# Stepwise mutation of a minibinder against NADPH-dependent 7-cyano-7-deazaguanine reductase

The target was a bacterial NADPH-dependent 7-cyano-7-deazaguanine reductase.

Target sequence: MTENLYKTDGTIDHFENRFPGREYEIEFQAPEFTSVCPMTGQPDFGTLTITYSPGARCIELRSFKYYLQTFRNRGIFYEDVVNTVLDDIVAAIAPRWAMVTGEFHTRGGISARVTATYPDEQTP

Starting binder sequence: SALEQWDRIKDPFQRRYRALKRALRQVPPGSPEARRIRREIRRAMRGYFREMRRFYRANAELYPYAAQ

The predicted pose of the binder on its target:
């Protein structure tokens, strides 16, 4: 019986950046992101876009998919989602820079776009 | 190696960061305790950023764009 060694508690795994002497960026989207609104108990839906330039390590995408799935039943405001995901990425891989953008369509007809960047005081 | 030095910065920080995040989930949102834990997380993150910038500057031949 083979165990799935990549089942994690939502940690973001990484691997070595093989091109550390180049300046490049990696962008990916999670178009079916969902979490739970703490005020209503109803789901929030949105698209997260992650863009970063790696330093020593790159994000391993399968672990990141499972990491995002840990939000599915979590009561968290969408502003907190974007900032939490950014902080977790920076903690995991120490990138040259990173940006997380969330586009959310809440119930009631208002949509929101939230952007957070690392480092805070500079944009790459 | 440079990656071993990177891990020596990241691993202790990651352990502390995860412990603080766990503690934050165990207290009421918006409580004085939650605010204190969030402040401690921000302080730990700033220290981590400083150490990683120093690492990248010390290894600028390997990571020239991260040293900026």

All structures and outcomes below were computed from models of the interface, not measured.

## Step 1: D7E/F13H/L62M

In the binder's first helix, D7 formed a salt bridge with target R57 and F13 lay against target A91. L62, in the second helix, grazed target P20 and G21. The combination was predicted to weaken binding and was dropped. H13 and M62 made much the same contacts as before, but E7 found no steady partner. The lost salt bridge was a plausible cause, although the mutations were not separated.

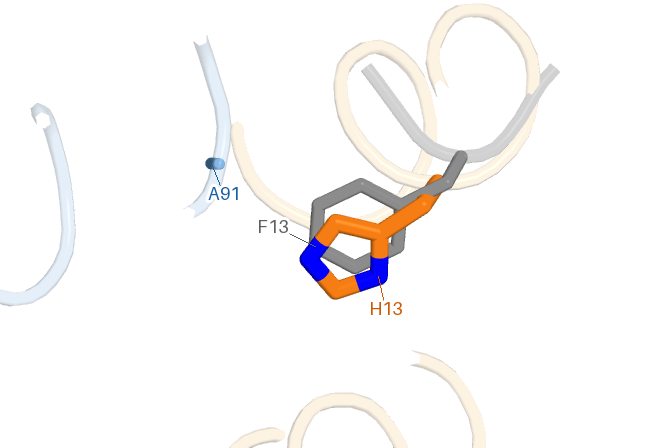
F13H beside target A91, with the old side chain in gray, the new one in orange and the target in blue. Only one of the repeated predictions is pictured each time, with dashes for its possible hydrogen bonds; the text counts only contacts that most of the models share.

## Step 2: P64Y

P64, in the binder's C-terminal loop, rested on target G21. Tyrosine came out behind in the prediction, so proline stayed. Y64 packed against target G21, R22 and E23 and made backbone hydrogen bonds with P20 and R96, but binder Y65 lost its hold on target G21, R22 and E23. The new ring apparently displaced its neighbor, and removing proline may also have loosened the loop.

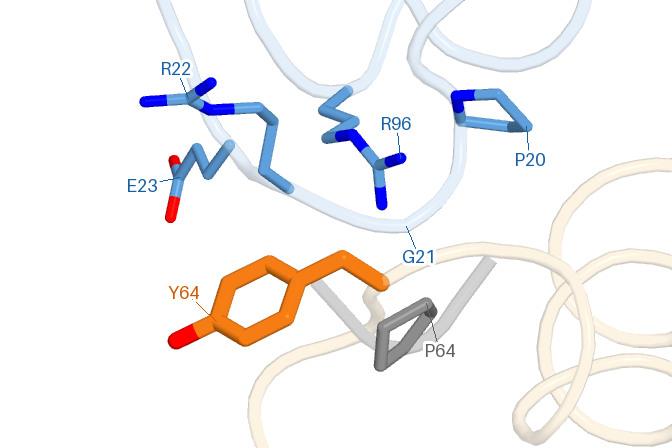
P64Y with target P20, G21, R22, E23 and R96.

## Step 3: W6I/M45R/A66E

W6, in the first helix, nestled among target A56, R57, I93 and A94. M45 in the second helix brushed target D87, and A66 in the loop touched target R96. These mutations were predicted to diminish binding sharply and were discarded. The variant could not be placed reliably on the target. Losing the broad tryptophan ring was a likely cause, but either new charge could have contributed.

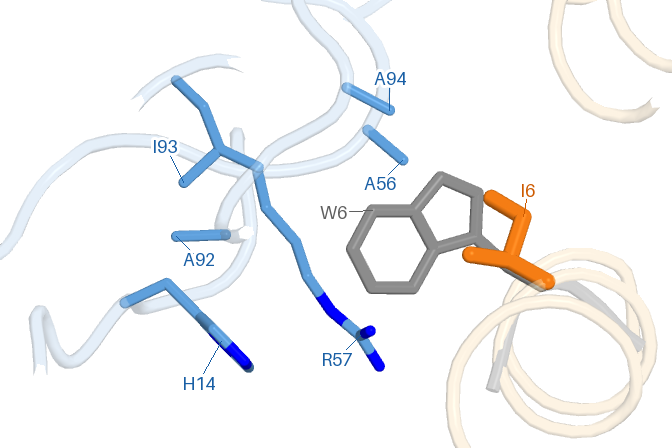
W6I with target H14, A56, R57, A92, I93 and A94.

## Step 4: N59H

N59, late in the second helix, had no lasting contact with the target. Predicted binding was essentially unchanged by histidine, which was not kept. H59 also lacked a partner, suggesting that this position contributed little to the interface.

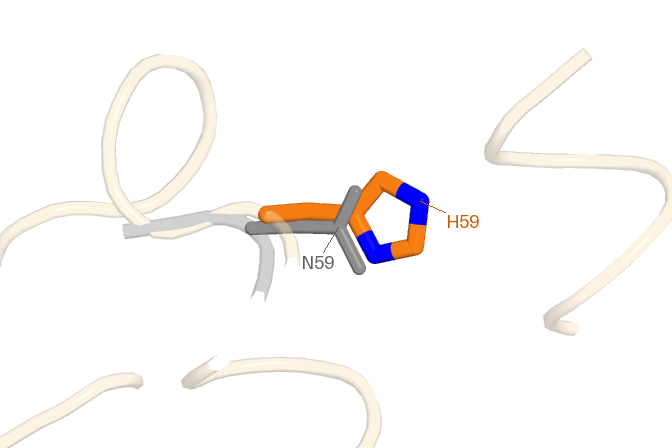
N59H, with no target residue near enough to draw.

## Step 5: Q5E

Q5, early in the first helix, did not engage the target steadily. Glutamate came out about level in the prediction, and the starting sequence remained the best design so far. E5 formed no stable contact either, which probably explained why the added charge mattered little.

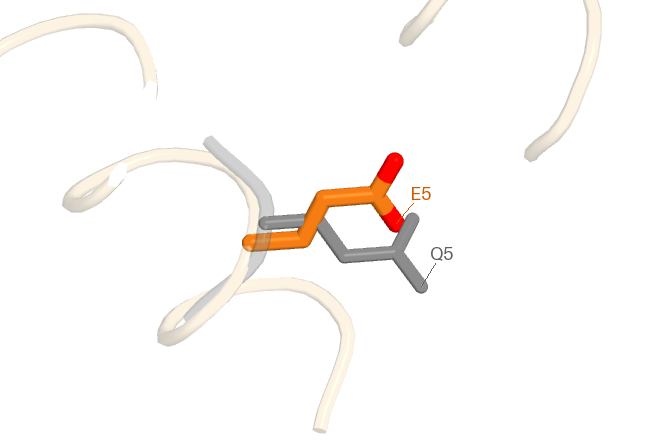
Q5E, with no target residue in drawing range.

## Step 6: Y56L

Y56, in the second helix, packed against target G55 and hydrogen-bonded to the backbone of target A56 and A94. Leucine was predicted to weaken binding greatly and was rejected. This mutation alone left no dependable bound arrangement. Leucine is shorter than tyrosine and has no hydroxyl, so the binder had probably lost an anchor to the target's main chain.

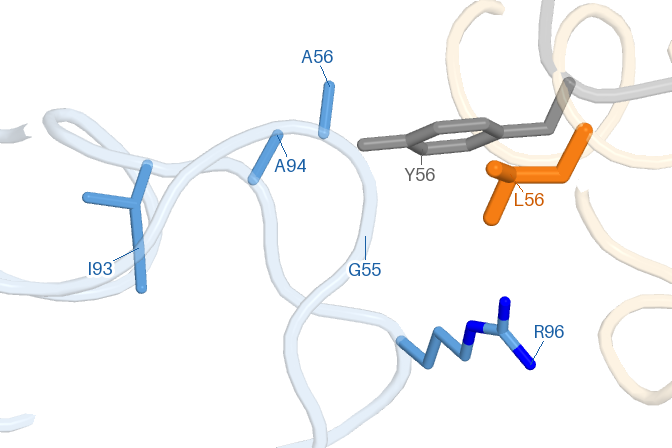
Y56L with target G55, A56, I93, A94 and R96.

## Step 7: D7Q

This step changed only D7, the salt-bridge partner of target R57. The variant came out behind in the prediction, and aspartate was retained. Q7 merely skimmed target H14, while binder K10 lost its hydrogen bond to that histidine and binder Y17 stopped packing on target D88. A neutral amide apparently could not replace the charge pair. Glutamate had also missed the bridge in step 1, so side-chain length may have mattered too.

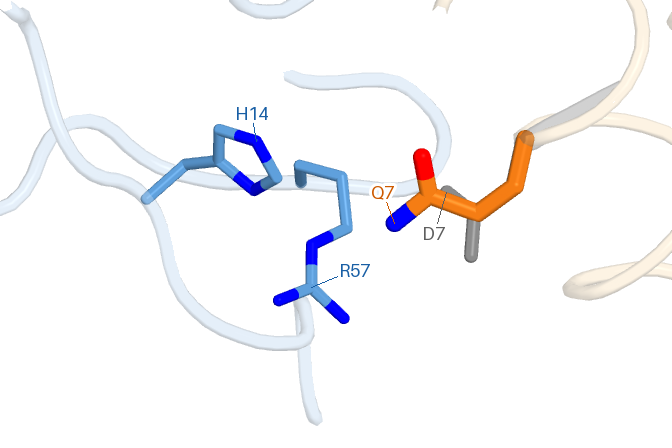
D7Q with target H14 and R57.

## Step 8: F49M

F49, in the second helix, lay against target V90 and Y118. Methionine was predicted to strengthen binding, making this the best design so far. M49 kept only the contact with target Y118, so the contacts did not explain the gain. A flexible aliphatic chain may have suited this hydrophobic patch better than a rigid ring.

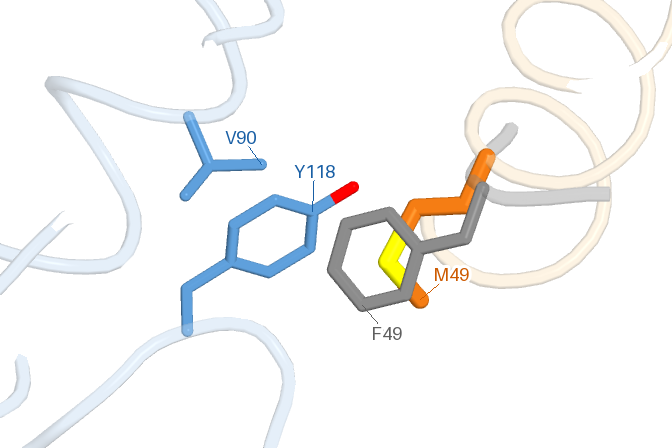
F49M with target V90 and Y118.

## Step 9: Q14M

Binder Q14, in the first helix, made only glancing contact with target A91 and A92. The mutation was predicted to boost binding and was carried forward with F49M. M14 settled onto target A91, binder K10 gained packing and a backbone hydrogen bond at target A92, and binder M49 reached target V90. Some contacts with target H14, D88 and V90 were lost. A nonpolar side chain probably matched the alanine surface better than an amide.

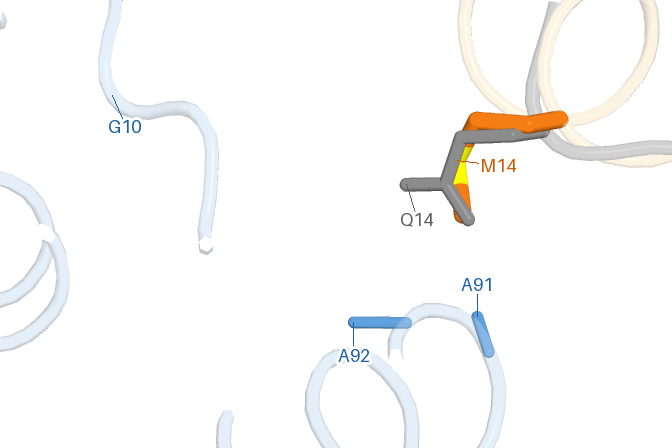
Q14M with target G10, A91 and A92.

## Step 10: K10F/Y17V/M45V

In the first helix, K10 hydrogen-bonded to target H14 and the A92 backbone, while Y17 hydrogen-bonded to target D88 and touched A91. Binder M45 now rested on target D87 and A91. The set was predicted to diminish binding and was not adopted. F10 packed against target H14 and A92 without hydrogen bonds, and neither valine made steady contact. Lost polar bonds and valine's short reach could both have contributed.

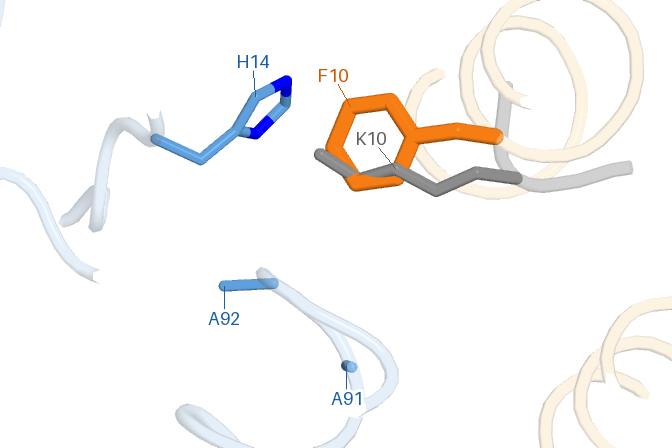
K10F with target H14, A91 and A92.

## Step 11: W6E/R42V/M49W

Binder W6 sat among target H14, A56, R57, I93 and A94. In the second helix, R42 touched target P124 and M49 touched target V90 and Y118. The variant came out far behind in the prediction and was discarded. No trustworthy complex emerged. As in step 3, removal of W6 was the main suspect, although losing R42 or crowding position 49 could not be excluded.

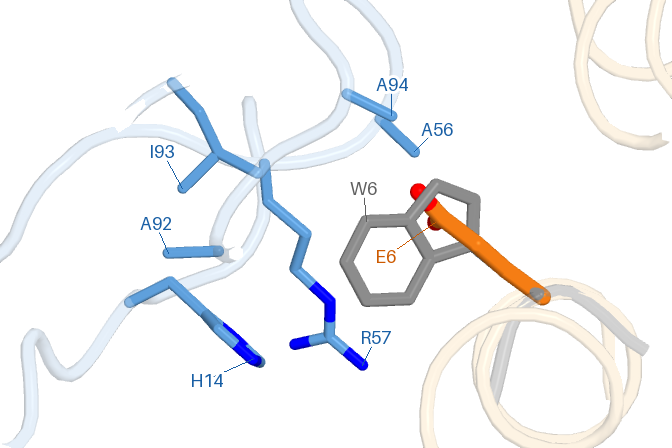
W6E laid onto the earlier design's pose, with target H14, A56, R57, A92, I93 and A94.

## Step 12: L3M/D7Y/K10N

Along the first helix, L3 touched target E16, D7 paired with target R57, and K10 bonded to target H14 and A92. The mutations left predicted binding about where it was and were not kept. M3 touched target E16 and R57, Y7 packed on target H14 and hydrogen-bonded to R57, and N10 bonded to the backbone of target A91. These contacts may have offset the loss of the salt bridge, the lysine's bonds and binder W6's contact with target A94.

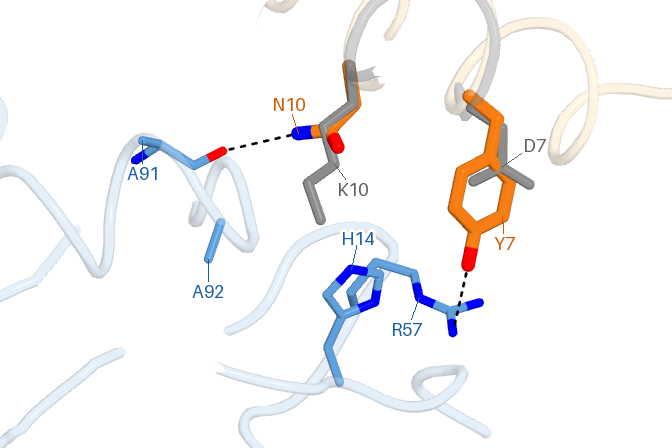
K10N and D7Y with target H14, R57, A91 and A92.

## Step 13: L3D

L3, near the binder's N-terminus, leaned on target E16. Aspartate came out neither ahead nor behind in the prediction, so leucine stayed. D3 formed a salt bridge with target R57, but binder D7 lost its own. Binder W6 also slipped from target A56 and A94, while binder A66 regained target R96. The new bridge seemed to be an exchange with no net benefit.

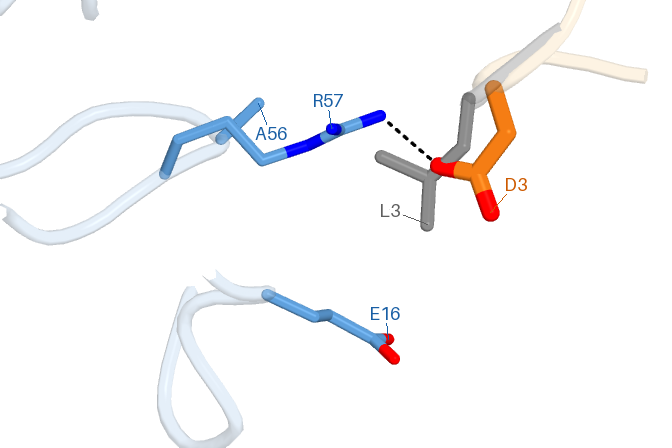
L3D with target E16, A56 and R57.

## Step 14: D11N

D11, in the first helix, had no consistent target partner. Removing its charge made no appreciable difference to predicted binding, and the mutation was left out. N11 was equally unengaged, as expected for a position outside the contact surface.

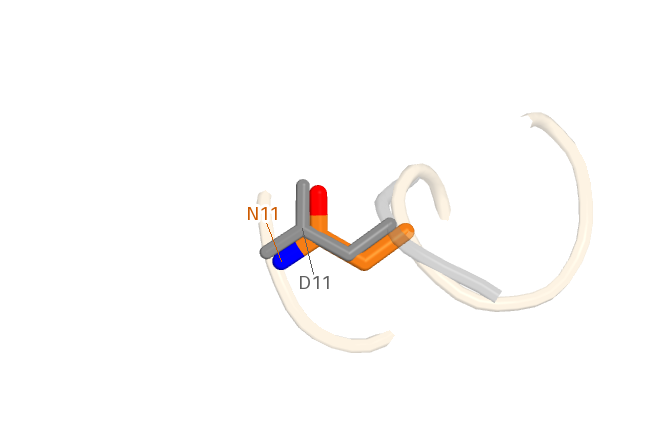
D11N, with no target residue close enough to show.

## Step 15: K10N/Y17R/M49L

Binder K10 bonded to target H14 and A92, binder Y17 hydrogen-bonded to target D88, and binder M49 covered target V90 and Y118. Together the mutations were predicted to strengthen binding, and all three joined Q14M in the best design so far.

N10 hydrogen-bonded to the backbone of target A91 and A92. R17 formed a salt bridge with target D88 while packing on A91, L49 preserved methionine's contacts, and binder M14 extended onto target A92. The new charge pair was a plausible source of the gain, but no variant isolated it.

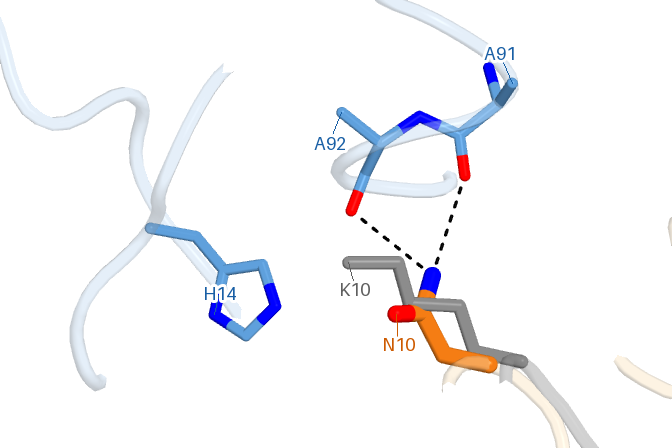
K10N with target H14, A91 and A92.

## Step 16: L62I

L62, at the end of the second helix, lightly touched target P20 and G21. Isoleucine was roughly neutral in the prediction and was not carried forward. I62 packed against target P20, but this peripheral contact apparently added little.

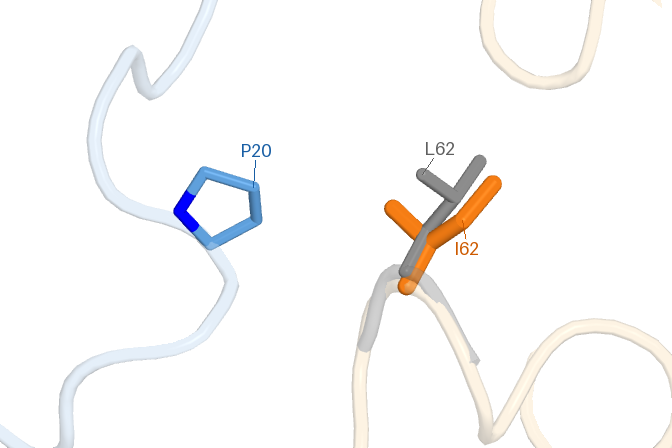
L62I with target P20.

## Step 17: K21R/Y56N/A66Q

K21, in the first helix, formed a salt bridge with target D88. Binder Y56 engaged target G55, A56 and A94, and binder A66 touched target R96. The combination was predicted to weaken binding severely and was rejected. Its placement on the target was too uncertain to assign contacts. Given step 6, losing Y56 could have been enough, since asparagine is probably too short to make the same backbone bonds.

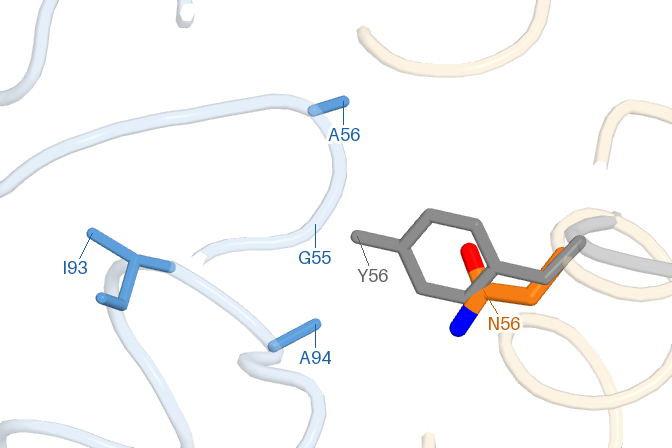
Y56N laid onto the earlier design's pose, with target G55, A56, I93 and A94.

## Final design

The best design overall came from step 15 and carried K10N/Q14M/Y17R/F49L. It came out far ahead of the starting design in the prediction, and its interface was modelled with confidence.

Final binder sequence: SALEQWDRINDPFMRRRRALKRALRQVPPGSPEARRIRREIRRAMRGYLREMRRFYRANAELYPYAAQ

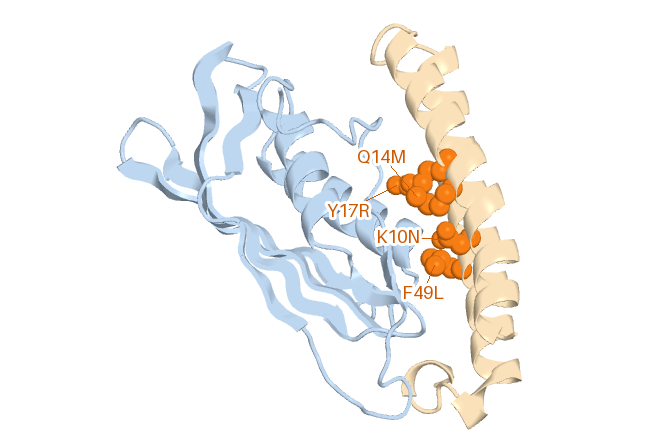
The final complex, with the target in pale blue, the binder in pale orange and the side chains that differ from the start as orange spheres.

## What the target wants from a binder

The predictions favored keeping two aromatic anchors: W6, packed among target H14, A56, R57, I93 and A94, and Y56, bonded to the backbone of target A56 and A94. Every variant lacking either fell far behind, although only Y56 was mutated alone.

Around target V90, A91, A92 and Y118, they favored nonpolar side chains with enough reach: methionine at binder position 14 and methionine or leucine at 49, alongside the retained F13, M45 and Y48. The preferred polar arrangement paired binder D7 with target R57, binder R17 and K21 with target D88, and binder N10 with the target backbone. Support for N10, R17 and L49 applied to them as a group.

Besides replacing the anchors, the changes to avoid were giving up the salt bridge to target R57 without compensation and placing a bulky residue at binder position 64 that competed with Y65. Short side chains at 17 and 45 were also suspect. The single mutations tried at binder positions 3, 5, 11, 59 and 62 were tolerated but brought no predicted gain.